The target is a thioesterase superfamily protein from Bacteroidota: MTPYFAETRIRWSDLDANRHLANASYMNFTSYARMDYLRHLGIHMRDLMKWNLGPAVLREEFSFFKEGYDNEDIIITVEVTGMSKQGEMFEFTHNLYKKKDGTHMAYSRVLGVWFSMDQRKITPPPTEMLEKFQKVVAQDAKVLSLADLKNLPVKPQNINIEDWL

The starting design was a 91-residue minibinder: SEEEDAEELLELFLELVEIAFKMLESGGKSFSPEQRKRVDEILAKMRKLVKNNPNMELDVKDKEDDDGSFIFVVAIKIGNRMYGLKIFLPN

The predicted pose of the binder on its target:
């Protein structure tokens, strides 16, 4: 099943001094894709403003495969791959591809929280928003907890194959 | 060694994540004076590690404006991996 994706174009202002898509631009692009996905789900910036709700990205991890260059069209996939039990924590994953030929540029995993700016606390989103996310959460999505923010990046681990057979 | 510096850089980043989480937990306005001191120490250590290692990069946007807005963006790159944190709390 094809995941949701957003489209954008790399502009000169998105490049670093080496004329490649800058590190910070990748984070801006995945943020754009997440907002595009929210809008696709019927959640607009005006709703977030009305709710005084904003995301805080606490850990976004990228694996880079191919550089991005000026004026290239790219697509950015969006999948909800985890939520905390109450919904205050989220996990998204993204894959970035060059639109021209499908070249895989990068993979991203995002862990974050929803923050209420007027109540000044980490909070579940409103029920309307939470229900929309629950409908689109990945089949194998994780149930997140605080431990997921503190865990080290995944490292290779051998298995005892006899336990599987 | 380069591997030891990479591990230290990542550990420093994860400490920033913890401090940022605690700042949000306590009301999300700005870093406390003690948190600010530790954040500045961590960033200084990160800059030193990156200076000594060409396969490592650091990007920082750390601004607490008088108008009450708060921007804290940190990204580290180690080879083909990047780790970032982004908090933007507008006034």
């Amino acid at each position: 099943m094809t995941p949701y994706f957003a489209e954008t174009r790399i502009r000169w202002s998105d490049l670093d001094a080496n004329r490649h898509l800058a590190n910070a631009s990748y984070m801006n692009f995945t943020s754009y894709a997440r907002m595009d996905y929210l809008r696709h789900l019927g959640i607009h910036m005006r709703d977030l403003m009305k709710w005084n709700l904003g995301p805080a990205v606490l850990r976004e991890e990228f694996s880079f495969f191919k550089e991005g260059y000026d004026n290239e069209d790219i697509i950015i996939t969006v999948e909800v791959t985890g939520m905390s039990k109450q919904g205050e924590m989220f996990e998204f994953t993204h894959n970035l591809y060059k639109k021209k030929d499908g070249t895989h540029m990068a993979y991203s995993r995002v862990l974050g929280v929803w923050f209420s700016m007027d109540q000044r606390k980490i909070t579940p989103p409103p029920t309307e928003m939470l229900e929309k996310f629950q409908k689109v959460v990945a089949q194998d999505a994780k149930v997140l907890s605080l431990a997921d923010l503190k865990n080290l990046p995944v490292k290779p681990q051998n298995i005892n194959i006899e336990d599987w057979l | 060694s380069e591997e030891e510096d990479a591990e230290e850089l990542l550990e420093l980043f994860l400490e920033l994540v913890e401090i940022a989480f605690k700042m949000l937990e306590s009301g999300g306005k700005s870093f406390s004076p003690e948190q600010r001191k530790r954040v500045d120490e961590i960033l200084a250590k990160m800059r030193k590690l990156v200076k000594n290692n060409p396969n490592m990069e650091l990007d920082v946007k750390d601004k607490e404006d008088d108008d009450g807005s708060f921007i804290f963006v940190v990204a580290i790159k180690i080879g083909n991996r990047m780790y970032g944190l982004k908090i933007f709390l507008p006034n």

The site centered on an exposed target strand running from Ala56 to Phe64. In the starting model, the binder's third strand paired with it through backbone hydrogen bonds. On one side, the binder's strands faced the target helix bearing Asn23, Ala24 and Met27. On the other, its first helix lay across target Leu58, Arg59, Phe115 and Ile122. All structures and binding effects described here were computed, and however plausible, none was measured.

Trial 1 changed binder Phe13 to Met and Leu89 to Tyr, and computed binding went down. Phe13 had rested against target Arg59, whereas methionine found no lasting partner. Tyr89 met target Phe115 just as leucine had. The loss may therefore lie at position 13, where a flat ring suits an arginine side chain.

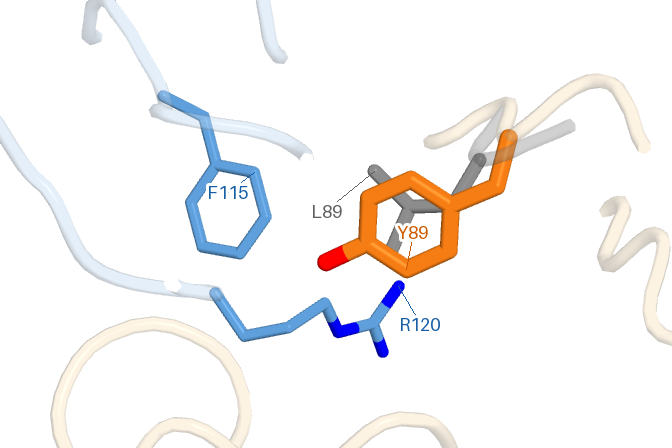
Binder Leu89 to Tyr near target Phe115 and Arg120, with the old side chain gray, the new one orange and target residues blue. Only one of the repeated predictions is pictured each time, with dashes for its possible hydrogen bonds; the text goes by what most predictions agree on, which may be fewer bonds.

Trial 2, Met82 to Gly with Leu85 to Ile, was predicted to be beneficial and became the working design. Glycine gave up methionine's packing against target Asn23, Met27, Phe62 and Phe64 but kept the backbone pairing with Phe62. Ile85, like leucine, only grazed the target. Binder Ala75 now reached target Ala24, and the backbone of Ile76 replaced Glu57 as a hydrogen-bond partner of target Asn23. Removing bulk may have let the sheet settle closer.

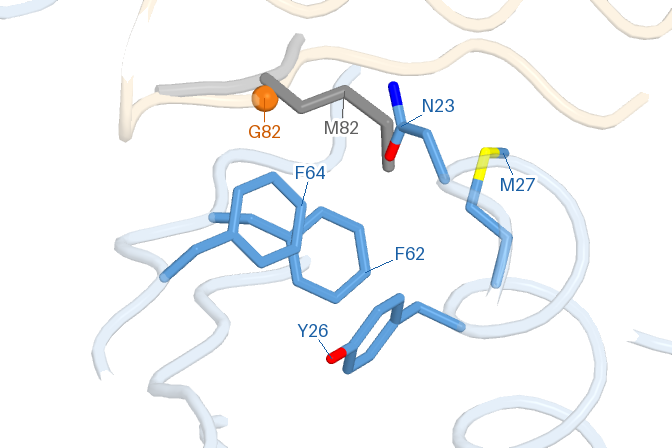
Binder Met82 to Gly, with target Asn23, Tyr26, Met27, Phe62 and Phe64.

In trial 3, Glu3 to Thr and Gly84 to Glu ranked far worse, leaving no reliable model of the complex. Glu3 had been peripheral, but Gly84 had paired with the backbone of target Glu60. A side chain in this closely fitted stretch probably lacked room.

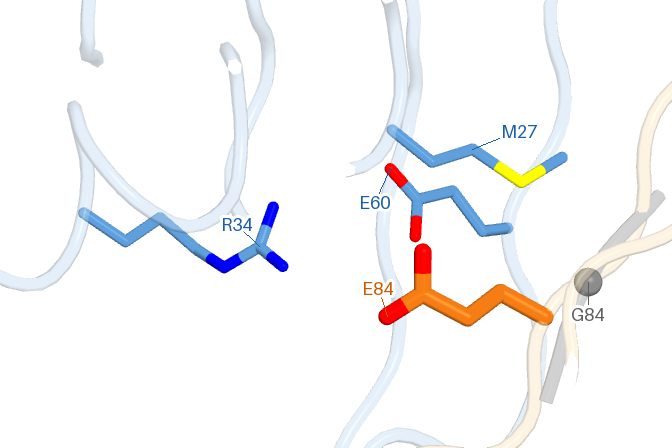
Binder Gly84 to Glu, with target Met27, Arg34 and Glu60.

Trial 4 replaced Glu3 with Phe and Glu57 with Tyr, a pair predicted to be neutral. Phe3 gained packing on target Pro156. Tyr57 removed a negative charge from near target Asp16 and merely brushed target Asn18 and Asn23. Both looked chemically sensible, but these outlying contacts apparently mattered little, and neither replacement was kept.

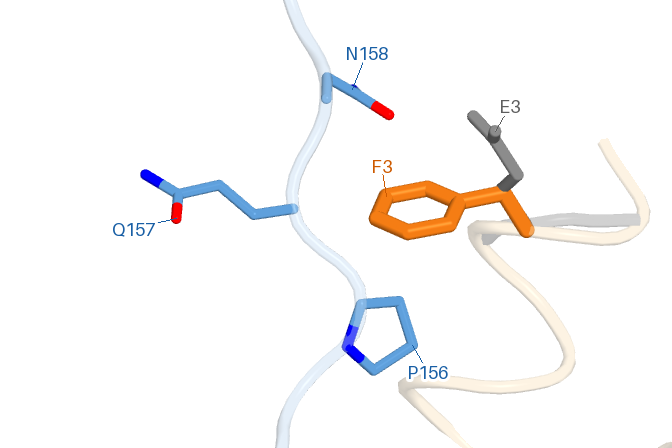
Binder Glu3 to Phe, with target Pro156, Gln157 and Asn158.

Ala75 to Gln and Ile76 to Ser, in trial 5, were expected to hurt greatly, and the binder could no longer be placed with confidence. Ala75 had touched target Ala24, and the Ile76 backbone had bonded to target Asn23. Glutamine may have put a polar group in a nonpolar spot, or serine may have weakened the binder's own strand.

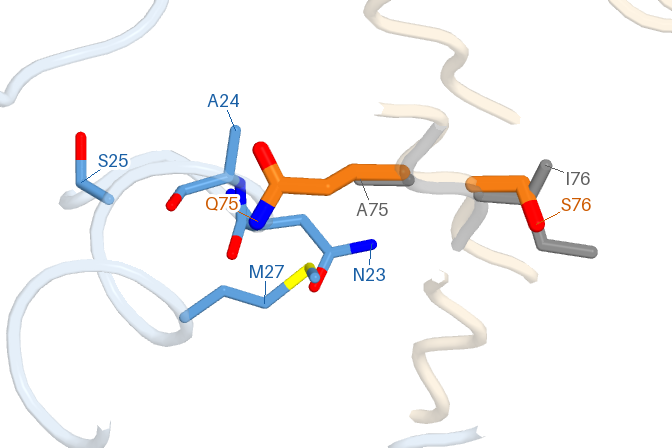
Binder Ala75 to Gln and Ile76 to Ser, laid onto the earlier design's pose beside target Asn23, Ala24, Ser25 and Met27.

With Ala20 to Phe and Gly28 to Gln in trial 6, computed binding fell sharply. Phe20 reached target Ala56 and Leu58, where alanine had made little contact, but binder Val17 lost its hold on Leu58. Gln28 retained the backbone bond to target Arg120. The ring may have wedged the helix away, or the loop may have needed glycine's flexibility.

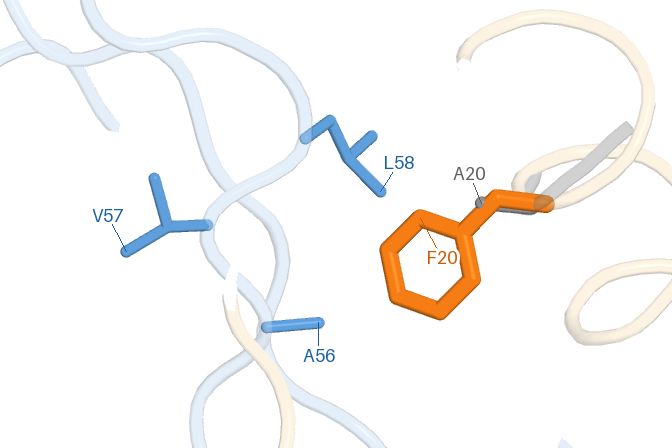
Binder Ala20 to Phe, with target Ala56, Val57 and Leu58.

Trial 7, Asp59 to Glu with Ala75 to Ile, ranked about level with the working design. Isoleucine extended alanine's contact with target Ala24 to Asn23 and Met27, while Glu59 traded packing on Ala24 for a hydrogen bond to Asn23. Binder Glu57 also bonded to Asn23, and the Ile76 backbone let go. These exchanges brought no net gain, and the pair was dropped.

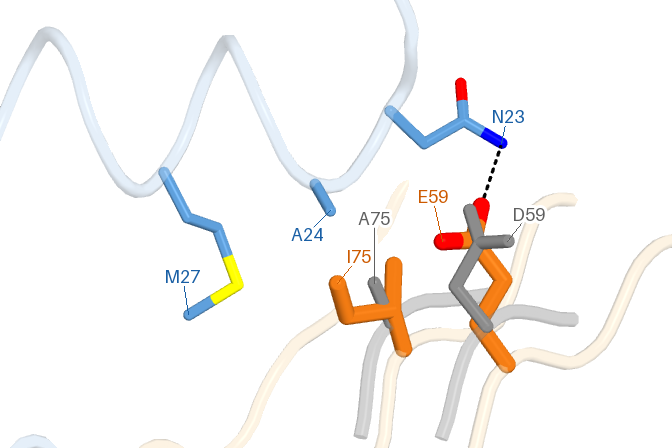
Binder Ala75 to Ile and Asp59 to Glu, with target Asn23, Ala24 and Met27.

Glu7 to Lys and Lys77 to Arg left computed binding essentially unchanged in trial 8 and were not adopted. Position 7 stayed at the fringe. Arg77 kept lysine's packing on target Phe64, adding a hydrogen bond to target Asn23 and a salt bridge to target Glu67. Exposed polar contacts compete with water, which may explain their small return.

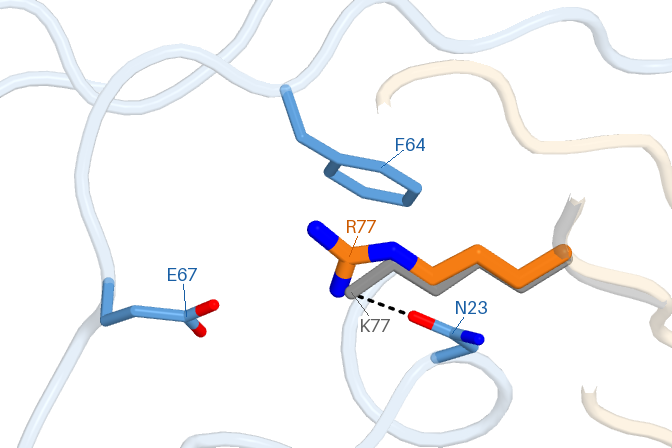
Binder Lys77 to Arg, with target Asn23, Phe64 and Glu67.

Trial 9 returned Gly82 to Met and changed Ile85 to Trp, which was predicted to be strongly deleterious. Methionine recovered its old contacts, and tryptophan packed against target Leu58. However, binder Leu14 parted from target Pro153, and binder Ala75 from target Ala24. Two large side chains on the pairing strand plausibly pushed the surrounding surfaces apart.

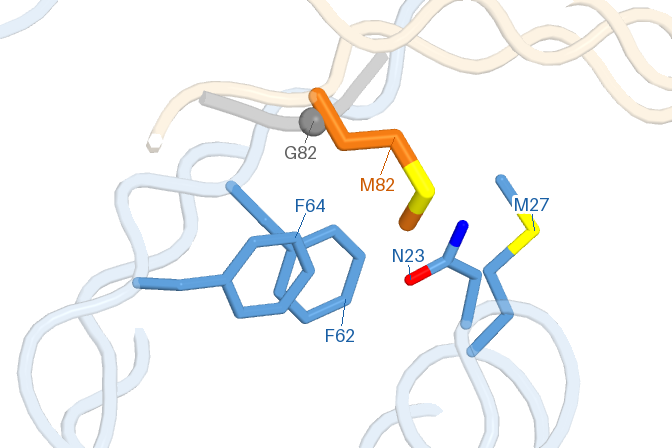
Binder Gly82 to Met, with target Asn23, Met27, Phe62 and Phe64.

In trial 10, Leu24 to Glu and Gly84 to Gln ranked much worse and yielded no trustworthy binding arrangement. Leu24 had sat against target Phe115 and Ile122, a greasy patch ill suited to a carboxylate. Position 84 again received a long side chain, this time uncharged, consistent with crowding beside target Glu60. Either replacement could have been responsible.

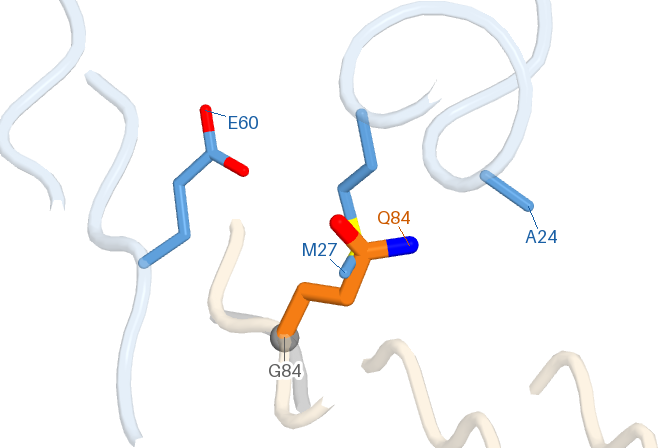
Binder Gly84 to Gln, laid onto the earlier design's pose beside target Ala24, Met27 and Glu60.

Trial 11 combined Glu11 to Arg with Phe21 to Asn, and computed binding dropped steeply. Position 11 lost only a glancing contact with target Lys155. Phe21 had spanned target Leu58, Ile122, Leu146 and Leu149, whereas asparagine reached just Leu58 and Leu149. A small polar residue in this hydrophobic pocket was the likelier cause.

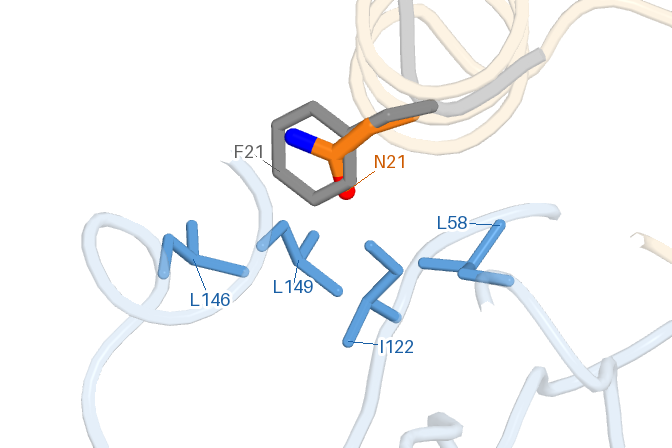
Binder Phe21 to Asn, with target Leu58, Ile122, Leu146 and Leu149.

Asp59 to Gln and Leu89 to Phe, in trial 12, were expected neither to help nor to hurt. Gln59 added a hydrogen bond to the backbone of target Ala24, and Phe89 reached target Met117 as well as Phe115. Binder Leu14 and Gly28 meanwhile lost contact with target Pro153 and Arg120, respectively, perhaps cancelling the gains. The working design stood.

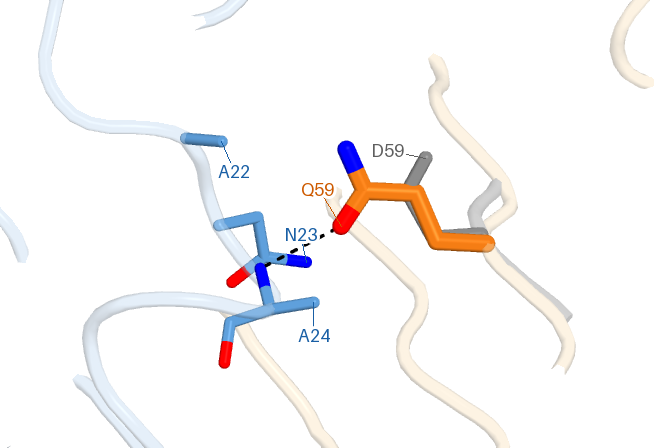
Binder Asp59 to Gln, with target Ala22, Asn23 and Ala24.

For trial 13, Leu14 to Asp and Ala75 to Ile, computed binding went up, and both entered the working design. Asp14 exchanged leucine's packing on target Pro153 for a salt bridge with target Arg59. Ile75 again covered target Asn23, Ala24 and Met27, with binder Glu57 taking over from Ile76 in bonding to Asn23. Since Ile75 had brought no gain alongside Glu59, the salt bridge was an attractive explanation, but Asp14 was never tried alone.

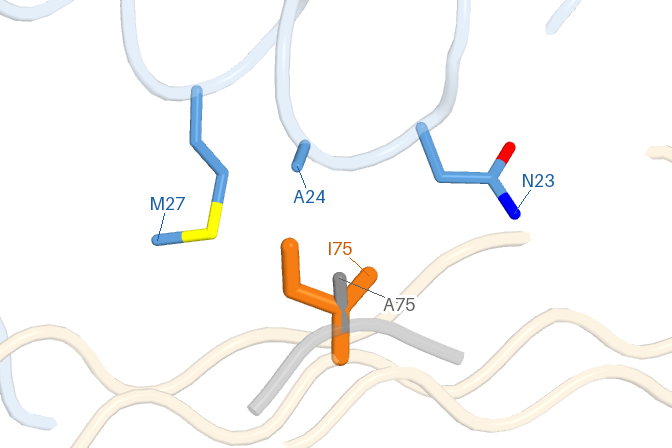
Binder Ala75 to Ile, with target Asn23, Ala24 and Met27.

Trial 14, Glu57 to Thr with Gly82 to Trp, ranked worse. The shorter threonine lost the hydrogen bond to target Asn23. Trp82 kept the backbone pairing and packed on target Asn23, Ala24, Met27 and Phe64, but binder Ile75 lost Asn23 and Ala24, and binder Phe13 left target Arg59. Bulk at position 82 again seemed to compete with existing contacts.

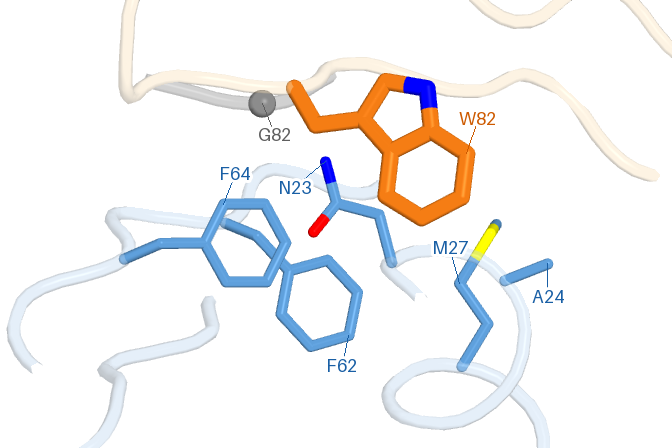
Binder Gly82 to Trp, with target Asn23, Ala24, Met27, Phe62 and Phe64.

In trial 15, Lys29 to Arg and Lys86 to Asp were predicted to be neutral and were set aside. Arg29 leaned more fully on target Arg120, at the price of bringing like charges together. Asp86 lost lysine's hydrogen bonds to target Asn28 and Ser31 but held the backbone pairing with target Val57, and binder Ile87 gained contact with target Ala56. The backbone seemed to matter more than the side chain at position 86.

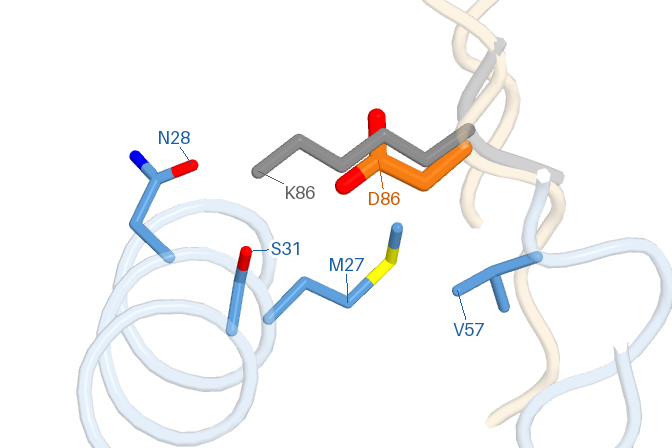
Binder Lys86 to Asp, with target Met27, Asn28, Ser31 and Val57.

Trial 16 paired Lys29 to Arg with Arg81 to Lys, with no appreciable change in computed binding, so neither was retained. Arg29 behaved as before. Lys81 still bonded to target Ser63 but lost arginine's salt bridge to target Glu61 and its bond to the Phe62 backbone, suggesting that these were dispensable.

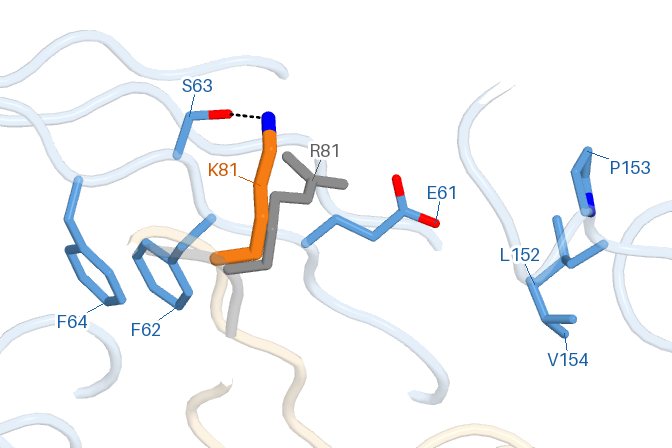
Binder Arg81 to Lys, with target Glu61, Phe62, Ser63, Phe64, Leu152, Pro153 and Val154.

Arg81 to Lys and Lys86 to Asp together, in trial 17, also ranked on a par with the working design and were not kept. Both shed the same polar contacts as before, while the bond to target Ser63 and the pairing with target Val57 survived. With each pairing of Arg29, Lys81 and Asp86 neutral, tolerance was a simpler reading than opposing effects.

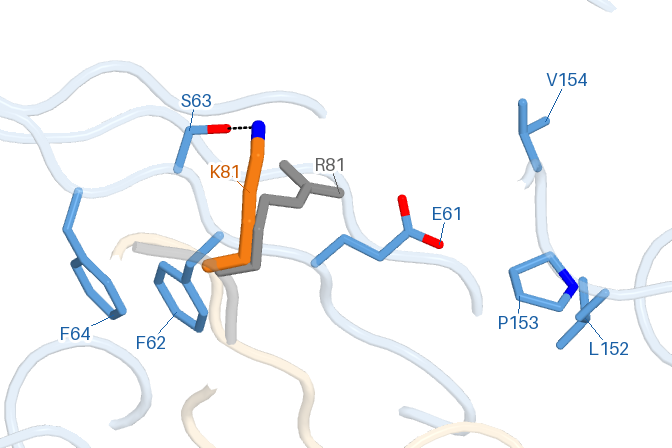
Binder Arg81 to Lys, shown with target Glu61 through Phe64 and Leu152 through Val154.

The best design overall came from trial 13 and carried Leu14 to Asp, Ala75 to Ile, Met82 to Gly and Leu85 to Ile. It ranked better than the start, with a confidently predicted interface. Its sequence was: SEEEDAEELLELFDELVEIAFKMLESGGKSFSPEQRKRVDEILAKMRKLVKNNPNMELDVKDKEDDDGSFIFVVIIKIGNRGYGIKIFLPN

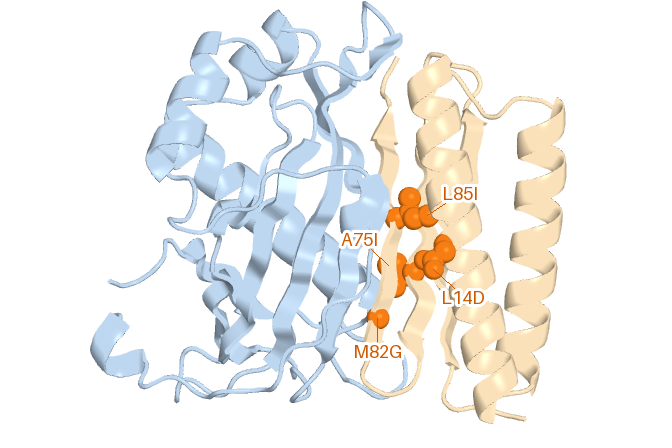
The whole final complex, with the target pale blue, the binder pale orange and side chains that differ from the start as orange spheres.

Because replacements came in pairs, preferences at single positions remain inferences. The predictions favored a close-fitting strand, with binder positions 80, 82, 84 and 86 pairing with the backbone of target Phe64, Phe62, Glu60 and Val57. Glycine suited 82 and 84, while nonpolar Ile75 covered the neighboring target helix. On the binder's helix, they favored aromatic Phe21 and aliphatic Val17 and Leu24 against the hydrophobic surface around target Leu58, Phe115 and Ile122, with Phe13 and acidic Asp14 meeting target Arg59.

The predictions argued against bulk at binder positions 20, 82, 84 and 85, and against polar residues at 21, 24 and 75–76. Outlying positions and the side-chain bonds from 77, 81 and 86 offered latitude but no computed gain. Above all, the models favored preserving the strand pairing and hydrophobic patch over adding contacts at their expense.